# A nanobody against a stress responsive A/B barrel domain protein

Target, a bacterial stress responsive A/B barrel domain protein: MVNHIVLLKVRANVRPEVVEGLFGELEALRDKIPGITSFTGGPYSGPEGINKGFTHGFIMRFSDAGARDVYMDHPEHEVVKVRLREVLEAGPESLVAFDFEG

Starting nanobody, numbered sequentially along the chain: QVQLVESGGGSVQAGGSLRLSCAASGVISDIKYMGWFRQAPGKQREFVAAIKRKSSIIYYADSVKGRFTITRDNAKNTMYLQMDSLKPEDTAVYYCNATAKSGSWFNIHYWGQGTQVTVSS

The two are predicted to dock like this:
């Protein structure tokens, strides 16, 4: 099992429904891309306030690293990535990806 | 950088066929795959078909599987989309796409200008 964790800095002027729709599109990739075992995501809701400006996050889980690698460049995923980029703060610091096995 | 030129669009009746072409020029060494996307008026651009540049792996959207066939001619740097059994819902502007490595989570996309496909009932 591979865990792909993504944290996002979504621009303040983006309506919550837009991000909910994008996460729905990411979840729907389970029906289009083999090897996705689970998806969960949402807005930051932690009580500590130490999110470092990241407003949203998701976890995509895969059966193995091969499935994760197929997902990363899959054309159906690329459609969602294009739209996701449009809602993020500018620059490379608006997205962090962290992968681990388990 | 990559330039893409689509051709082959037009009007047909439902059940008919069209063949789209996409000629690529420029620096293609970082291209991961080439493909087709489409956009109907008032709708989001959606994936249609793609072929990886360095393998025989092909992807199709579920809505076109069994009806559309993507092929390539590497000698001419040209990609083709054979569209059979066309339906009115296939009506859209079809865009050629090349997706290139960027070194980040987000890839670089190159787009053609689009070619209109109209399918009347």
């Amino acid at each position: 099992m591979v865990n792909h964790i993504v944290l996002l800095k979504v621009r303040a002027n983006v309506r919550p429904e837009v991000v909910e729709g994008l996460f729905g599109e990411l979840e729907a990739l389970r029906d289009k891309i083999p090897g996705i075992t689970s998806f969960t995501g949402g807005p930051y809701s932690g009580p500590e306030g130490i999110n470092k400006g990241f407003t949203h996050g998701f976890i995509m889980r895969f059966s193995d690293a091969g499935a994760r690698d197929v997902y990363m460049d899959h054309p159906e995923h690329e459609v969602v990535k294009v739209r996701l980029r449009e809602v993020l703060e500018a620059g490379p610091e608006s997205l962090v990806a962290f992968d681990f096995e388990g | 950088q990559v330039q893409l030129v689509e051709s082959g669009g037009g009007s047909v009746q439902a059940g008919g066929s069209l063949r789209l072409s996409c000629a690529a020029s420029g620096v293609i060494s970082d291209i991961k795959y080439m493909g087709w996307f489409r956009q109907a008026p008032g709708k989001q651009r959606e994936f249609v078909a793609a072929i990886k540049r360095k393998s025989s792996i092909i992807y199709y959207a579920d809505s076109v599987k069994g009806r559309f066939t993507i092929t390539r001619d590497n000698a001419k740097n040209t990609m083709y989309l054979q569209m059979d059994s066309l339906k009115p819902e296939d009506t859209a502007v079809y865009y050629c796409n090349a997706t290139a490595k960027s070194g980040s989570w987000f890839n670089i996309h190159y787009w053609g200008q689009g070619t209109q496909v109209t399918v009347s009932s």

All structures and effects on binding were predicted by computer, not measured.

## The target helix at Pro75 and Glu78

The first design combined A50Y, T99K and H109R. The binder's Ala50, in CDR2, had rested against target Pro75; in CDR3, Thr99 had grazed target Glu78 and His109 had hydrogen-bonded to it. The calculation strongly disfavored the combination and found no reliable binding pose. All three replacements were larger, so crowding was a plausible cause.

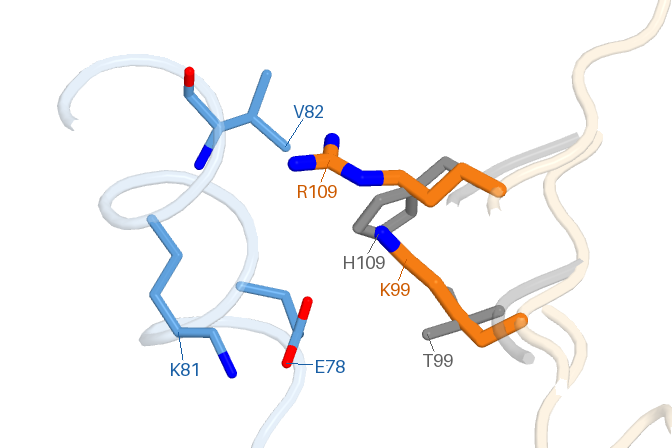
H109R and T99K overlaid on the earlier pose near target Glu78, Lys81 and Val82, with old side chains gray, new ones orange and target residues blue. Only one of the repeated predictions is pictured each time, with dashes for its possible hydrogen bonds; the text follows the consensus of the predictions, so the two can differ.

Y33E and A50L were next applied to the starting design, where both Tyr33 (CDR1) and Ala50 touched target Pro75. This pair was heavily disfavored, and its placement was uncertain. A carboxylate is a poor partner for proline's nonpolar ring, and leucine may not have fitted alanine's space.

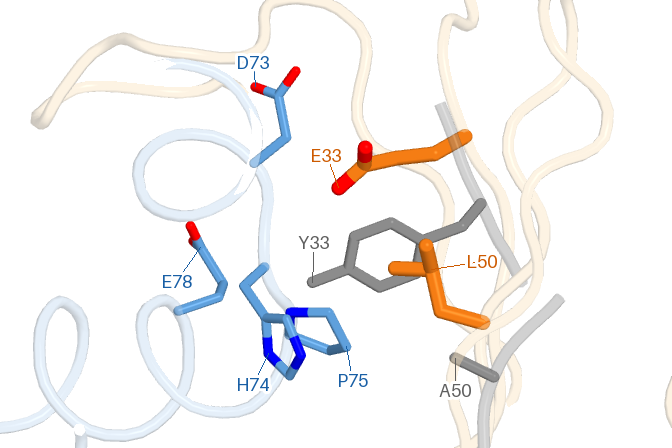
Y33E and A50L beside target Asp73, His74, Pro75 and Glu78.

W105Y, N107R and H109K altered CDR3. Trp105 had hydrogen-bonded to target His4 and, through its backbone, to Lys81, while touching Met72, His77, Lys81, Leu84 and Leu95. The binder's Asn107 and His109 had both hydrogen-bonded to target Glu78. The design was strongly disfavored, with no dependable pose. Positive charges might seem suited to a glutamate, but long side chains may have failed to reproduce the original geometry.

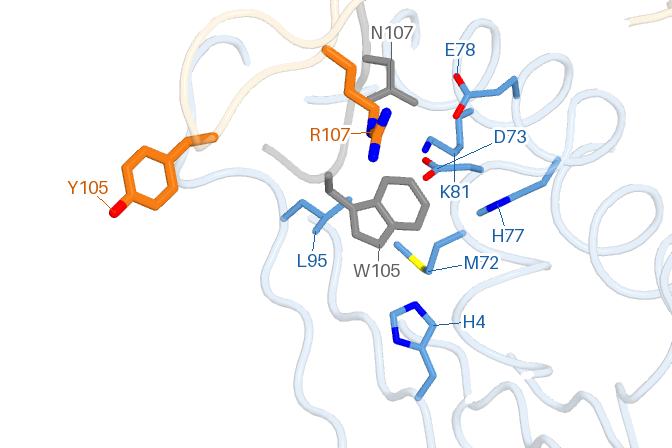
W105Y and N107R overlaid on the earlier pose near target His4, Glu78, Lys81 and Leu95.

N107L alone replaced the amide bonded to target Glu78 with a hydrocarbon of similar size. The calculation came down heavily against it and could not place the binder reliably. Leucine's side chain cannot donate a hydrogen bond, which probably left the carboxylate short of a partner.

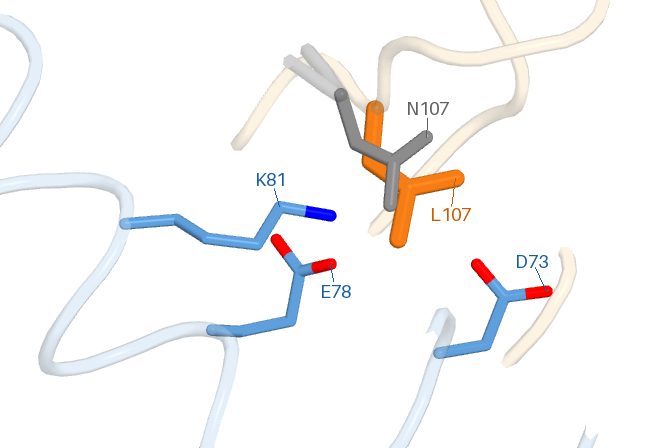
N107L overlaid on the earlier pose near target Asp73, Glu78 and Lys81.

H109R, also alone, changed the other side chain bonded to target Glu78. It was strongly disfavored, again without a trustworthy pose, and could by itself have accounted for the first design's result. Histidine's compact shape apparently mattered more than an added positive charge.

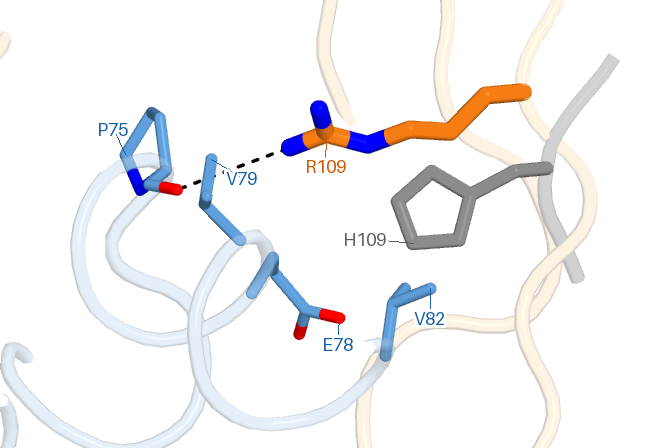
H109R beside target Pro75, Glu78, Val79 and Val82.

## The patch around Leu88 and Leu95

I31V was paired with F106W. In CDR1, Ile31 had made no steady contact, whereas Phe106 in CDR3 had lain against target Lys81, Arg85, Leu88 and Leu95. The calculation favored this design, which became the running best. Trp106 kept the same partners, Val31 stayed clear, and the binder's Trp105 lost touch with target His77 and Leu84. The larger ring may have covered the leucines and the basic residues' hydrocarbon stems better, although neither mutation was tested alone.

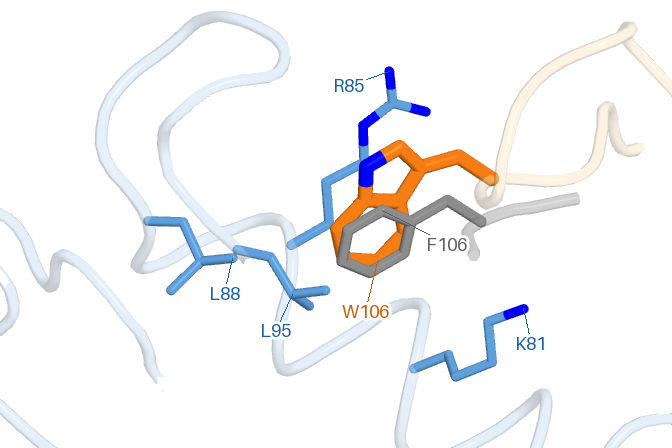
F106W against target Lys81, Arg85, Leu88 and Leu95.

## The binder's rings at His74 and Pro75

Y33T and N107H changed the ring on target Pro75 and the amide bonded to Glu78. Relative to the running best, they were strongly disfavored. His107 preserved the hydrogen bond, but Thr33 left Pro75 and only brushed target Asp73. The binder's Lys52 also reached that aspartate, while its framework Arg45 lost a backbone hydrogen bond to target Arg83. Uncovering the proline was a likely cost, though histidine may have contributed.

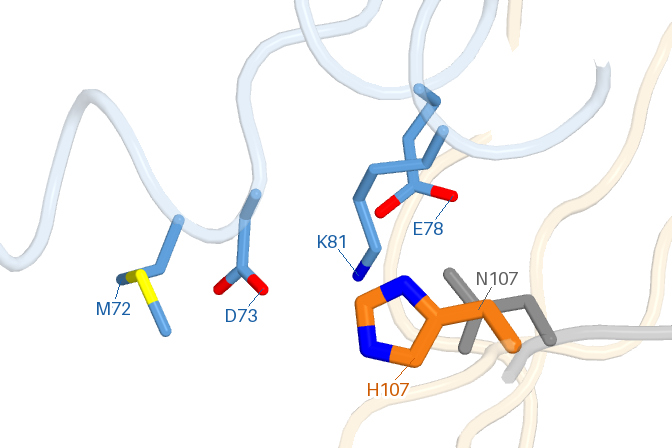
N107H among target Met72, Asp73, Glu78 and Lys81.

N107H then accompanied Y59N, which replaced a CDR2 ring lying across target His74 and Pro75. This pair also fared far worse in the calculation, and no pose was convincing. Since His107 had previously allowed a defined complex, suspicion fell on the loss of Tyr59's broad surface.

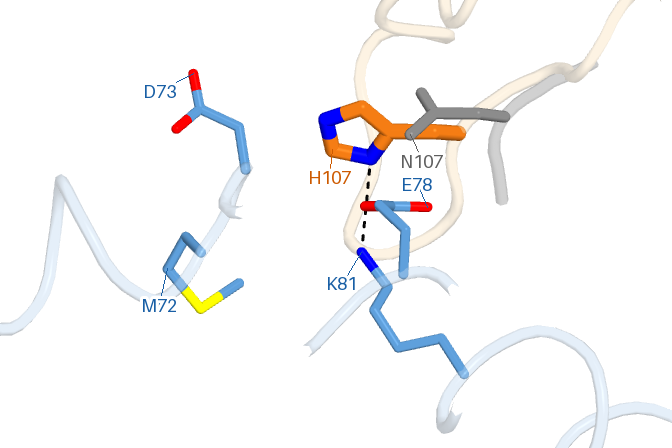
N107H with target Met72, Asp73, Glu78 and Lys81.

Y33L and Y59R exchanged both tyrosines that touched target Pro75. The calculation strongly disfavored the result and left its binding mode unresolved. Aromatic faces stack well against proline, and neither replacement offered quite that surface.

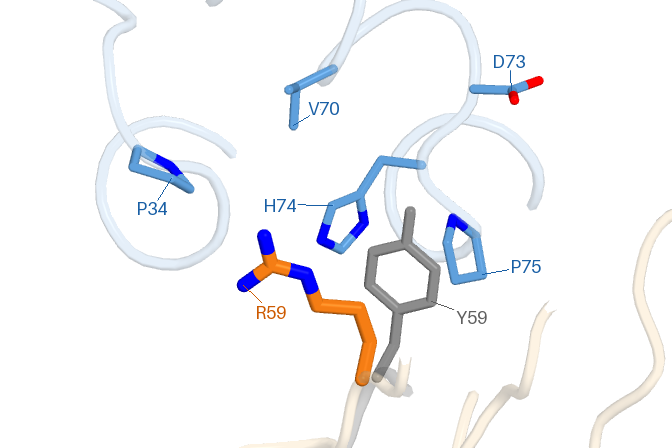
Y59R overlaid on the earlier pose near target Asp73, His74 and Pro75.

Y59R returned with N107Q, replacing the ring on target His74 and Pro75 and lengthening the amide at Glu78. Heavily disfavored, this design also lacked a reliable pose. Glutamine's extra carbon could have misplaced the hydrogen bond, but the missing tyrosine was an equally plausible cause.

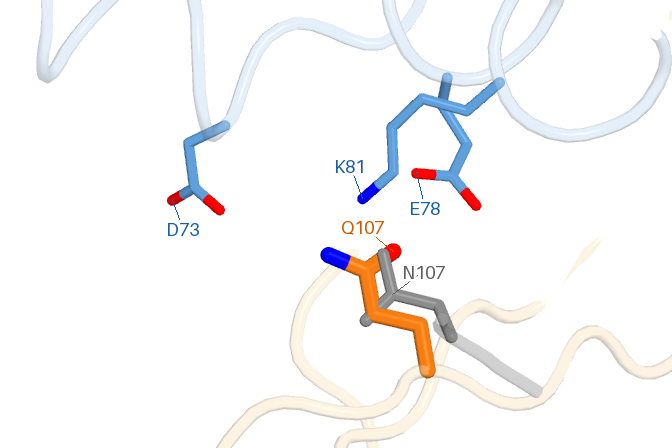
N107Q overlaid on the earlier pose near target Asp73, Glu78 and Lys81.

## Binder position 106 and the face around Arg85

Y59I, T99L and W106L put branched hydrocarbons where Tyr59 had touched target His74 and Pro75, Thr99 had met Glu78, and Trp106 had covered Lys81, Arg85, Leu88 and Leu95. The calculation disfavored them by a wide margin and settled on no pose. Hydrophobicity alone seemed insufficient to replace the flat rings.

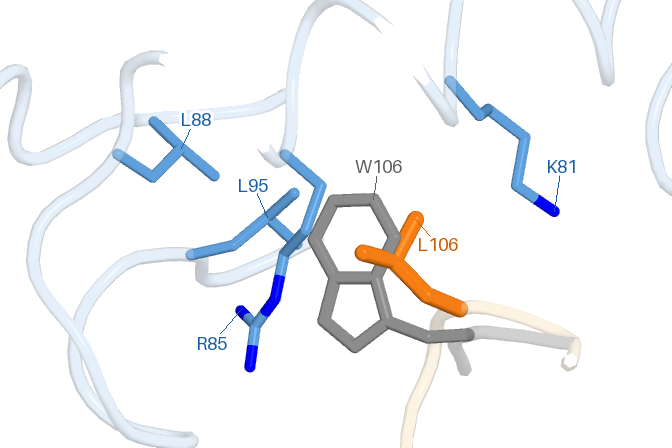
W106L beside target Lys81, Arg85, Leu88 and Leu95.

W106L by itself removed only the indole from that patch. It was disfavored, though less severely than the triple mutant. Leu106 touched target Val82 and Arg85 but lost Lys81 and both leucines, suggesting that it was too small to span the surface.

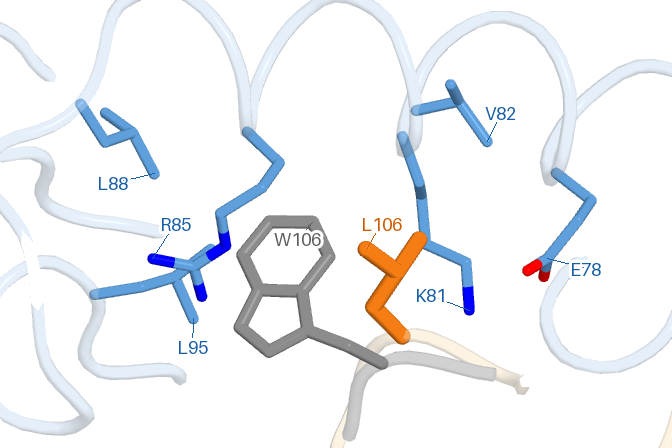
W106L with target Lys81, Val82, Arg85, Leu88 and Leu95.

W106F restored the original ring on the same patch, while N107D made the amide bonded to target Glu78 an acid. The calculation disfavored the pair. Phe106 retained tryptophan's partners, and the binder's Lys32 and Trp105 gained contact with target Asp73 and Leu84, respectively. Asp107, however, lost the hydrogen bond and put its negative charge beside Glu78. Repulsion, the smaller ring or both could have been responsible.

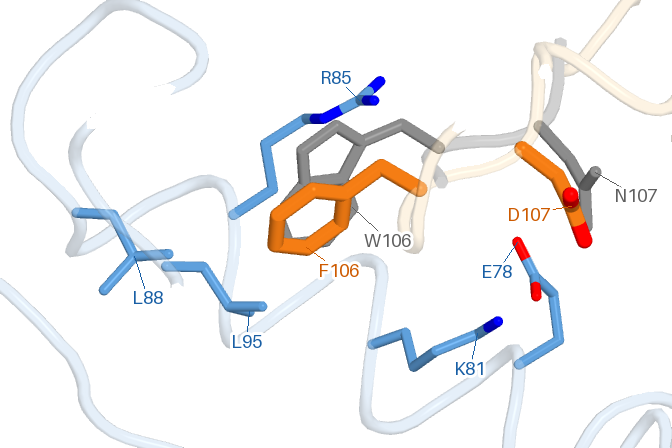
W106F and N107D near target Glu78, Lys81, Arg85, Leu88 and Leu95.

Y59M and W106E replaced the ring on target His74 and Pro75 and the indole spanning Lys81, Arg85 and the leucines. Together they were strongly disfavored, and the binder could not be positioned with confidence. Losing aromatic cover at both sites was the likely reason.

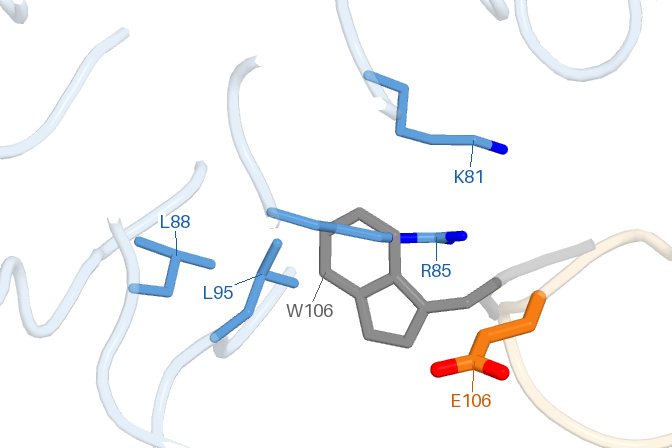
W106E beside target Lys81, Arg85, Leu88 and Leu95.

## The side chains facing Glu78 and Arg85

Y33N, N107Y and H109R changed the ring on target Pro75 and both hydrogen-bond partners of Glu78; in the running best, His109 also touched target Val82. The calculation was strongly unfavorable and gave no credible pose. H109R had already been damaging alone, so little could be inferred about its companions.

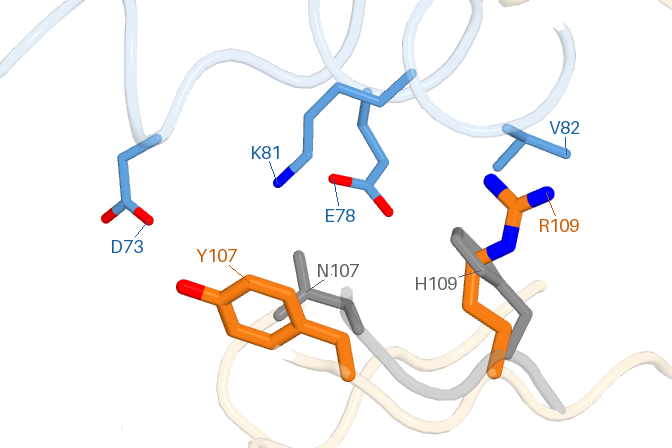
N107Y and H109R overlaid on the earlier pose near target Asp73, Glu78, Lys81 and Val82.

W106E alone placed an acid where the indole had met target Lys81, Arg85, Leu88 and Leu95. It was disfavored, though less than with Y59M, implicating that mutation in the earlier result. Glu106 formed a salt bridge with Arg85 but lost the other partners, while the binder's Trp105 picked up Arg85 and Leu88. An exposed ion pair apparently could not repay the lost nonpolar contact.

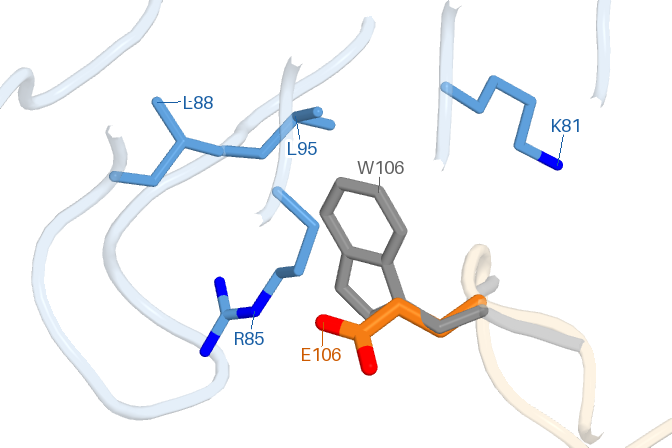
W106E with target Lys81, Arg85, Leu88 and Leu95.

## Binder position 105 and its surroundings

W105I replaced a tryptophan that, in the running best, touched target Lys81 and Leu95 and hydrogen-bonded to Lys81 through its backbone. This mutation was favored by the calculation and gave the new running best. Ile105 kept the backbone bond and the Leu95 contact but no longer leaned on Lys81, and the binder's framework Gln44 lost its hydrogen bond to target Arg83. These contacts did not explain the gain; perhaps a smaller residue sat more easily beside Trp106.

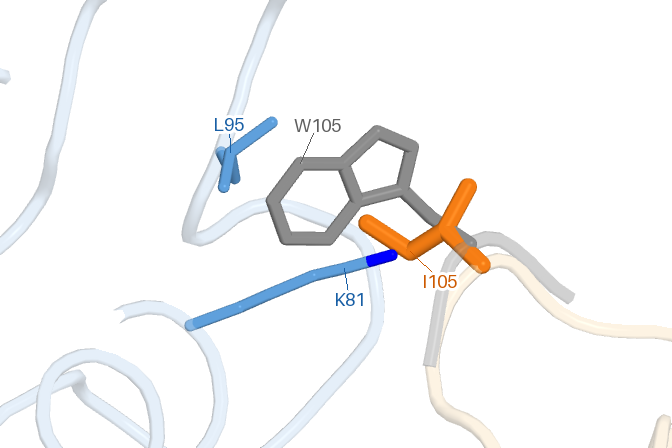
W105I beside target Lys81 and Leu95.

I58T, T99V and G103R followed. Ile58 in CDR2 and Gly103 in CDR3 had no lasting target contact, and Thr99 only skimmed target Glu78. The calculation favored the trio, and all three were carried forward. Val99 still only skimmed Glu78, the other two made no steady contact, and the binder's Arg45 lost its backbone bond to target Arg83. The contacts offered no explanation, and no single mutation could be credited.

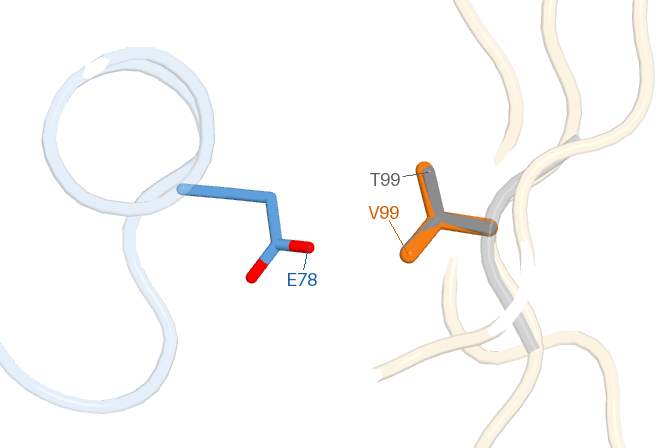
T99V beside target Glu78.

## What the target wants from a binder

The best design overall carried I31V, I58T, T99V, G103R, W105I and F106W. It was strongly favored over the start, with a confidently predicted interface.

Final nanobody: QVQLVESGGGSVQAGGSLRLSCAASGVISDVKYMGWFRQAPGKQREFVAAIKRKSSITYYADSVKGRFTITRDNAKNTMYLQMDSLKPEDTAVYYCNAVAKSRSIWNIHYWGQGTQVTVSS

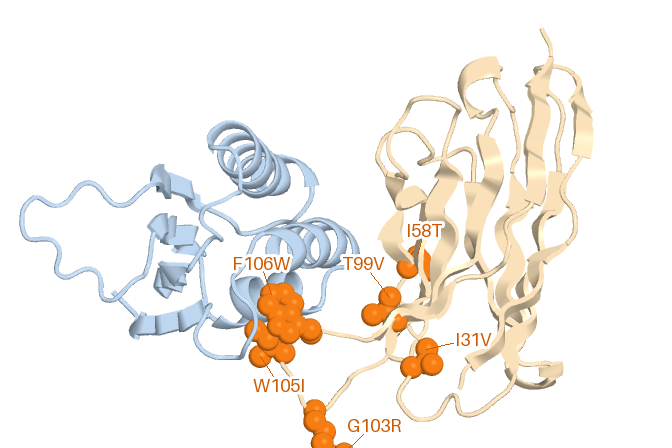
The final complex, with the target pale blue, the binder pale orange and side chains that differ from the start as orange spheres.

The predictions favored keeping the binder's Tyr33, Tyr59 and small Ala50 around target Pro75, although these were only changed in combinations. Target Glu78 was best served by the compact hydrogen-bond partners Asn107 and His109. The patch formed by target Lys81, Arg85, Leu88 and Leu95 suited a broad aromatic at binder position 106, preferably tryptophan, next to an isoleucine at 105 that touched Leu95 and kept the backbone bond to Lys81.

The binder's Lys32 retained a salt bridge with target Asp73, while framework Phe37 lay against target Val79 and Phe47 against Pro75 and Glu76; none was varied. Hydrogen bonds to target Arg83 appeared dispensable.

The predictions argued against leucine or an acid at binder positions 106 and 107, arginine at 109, and removing the tyrosines around target Pro75. On this surface, they favored close fit and aromatic cover over simply matching the target's charges.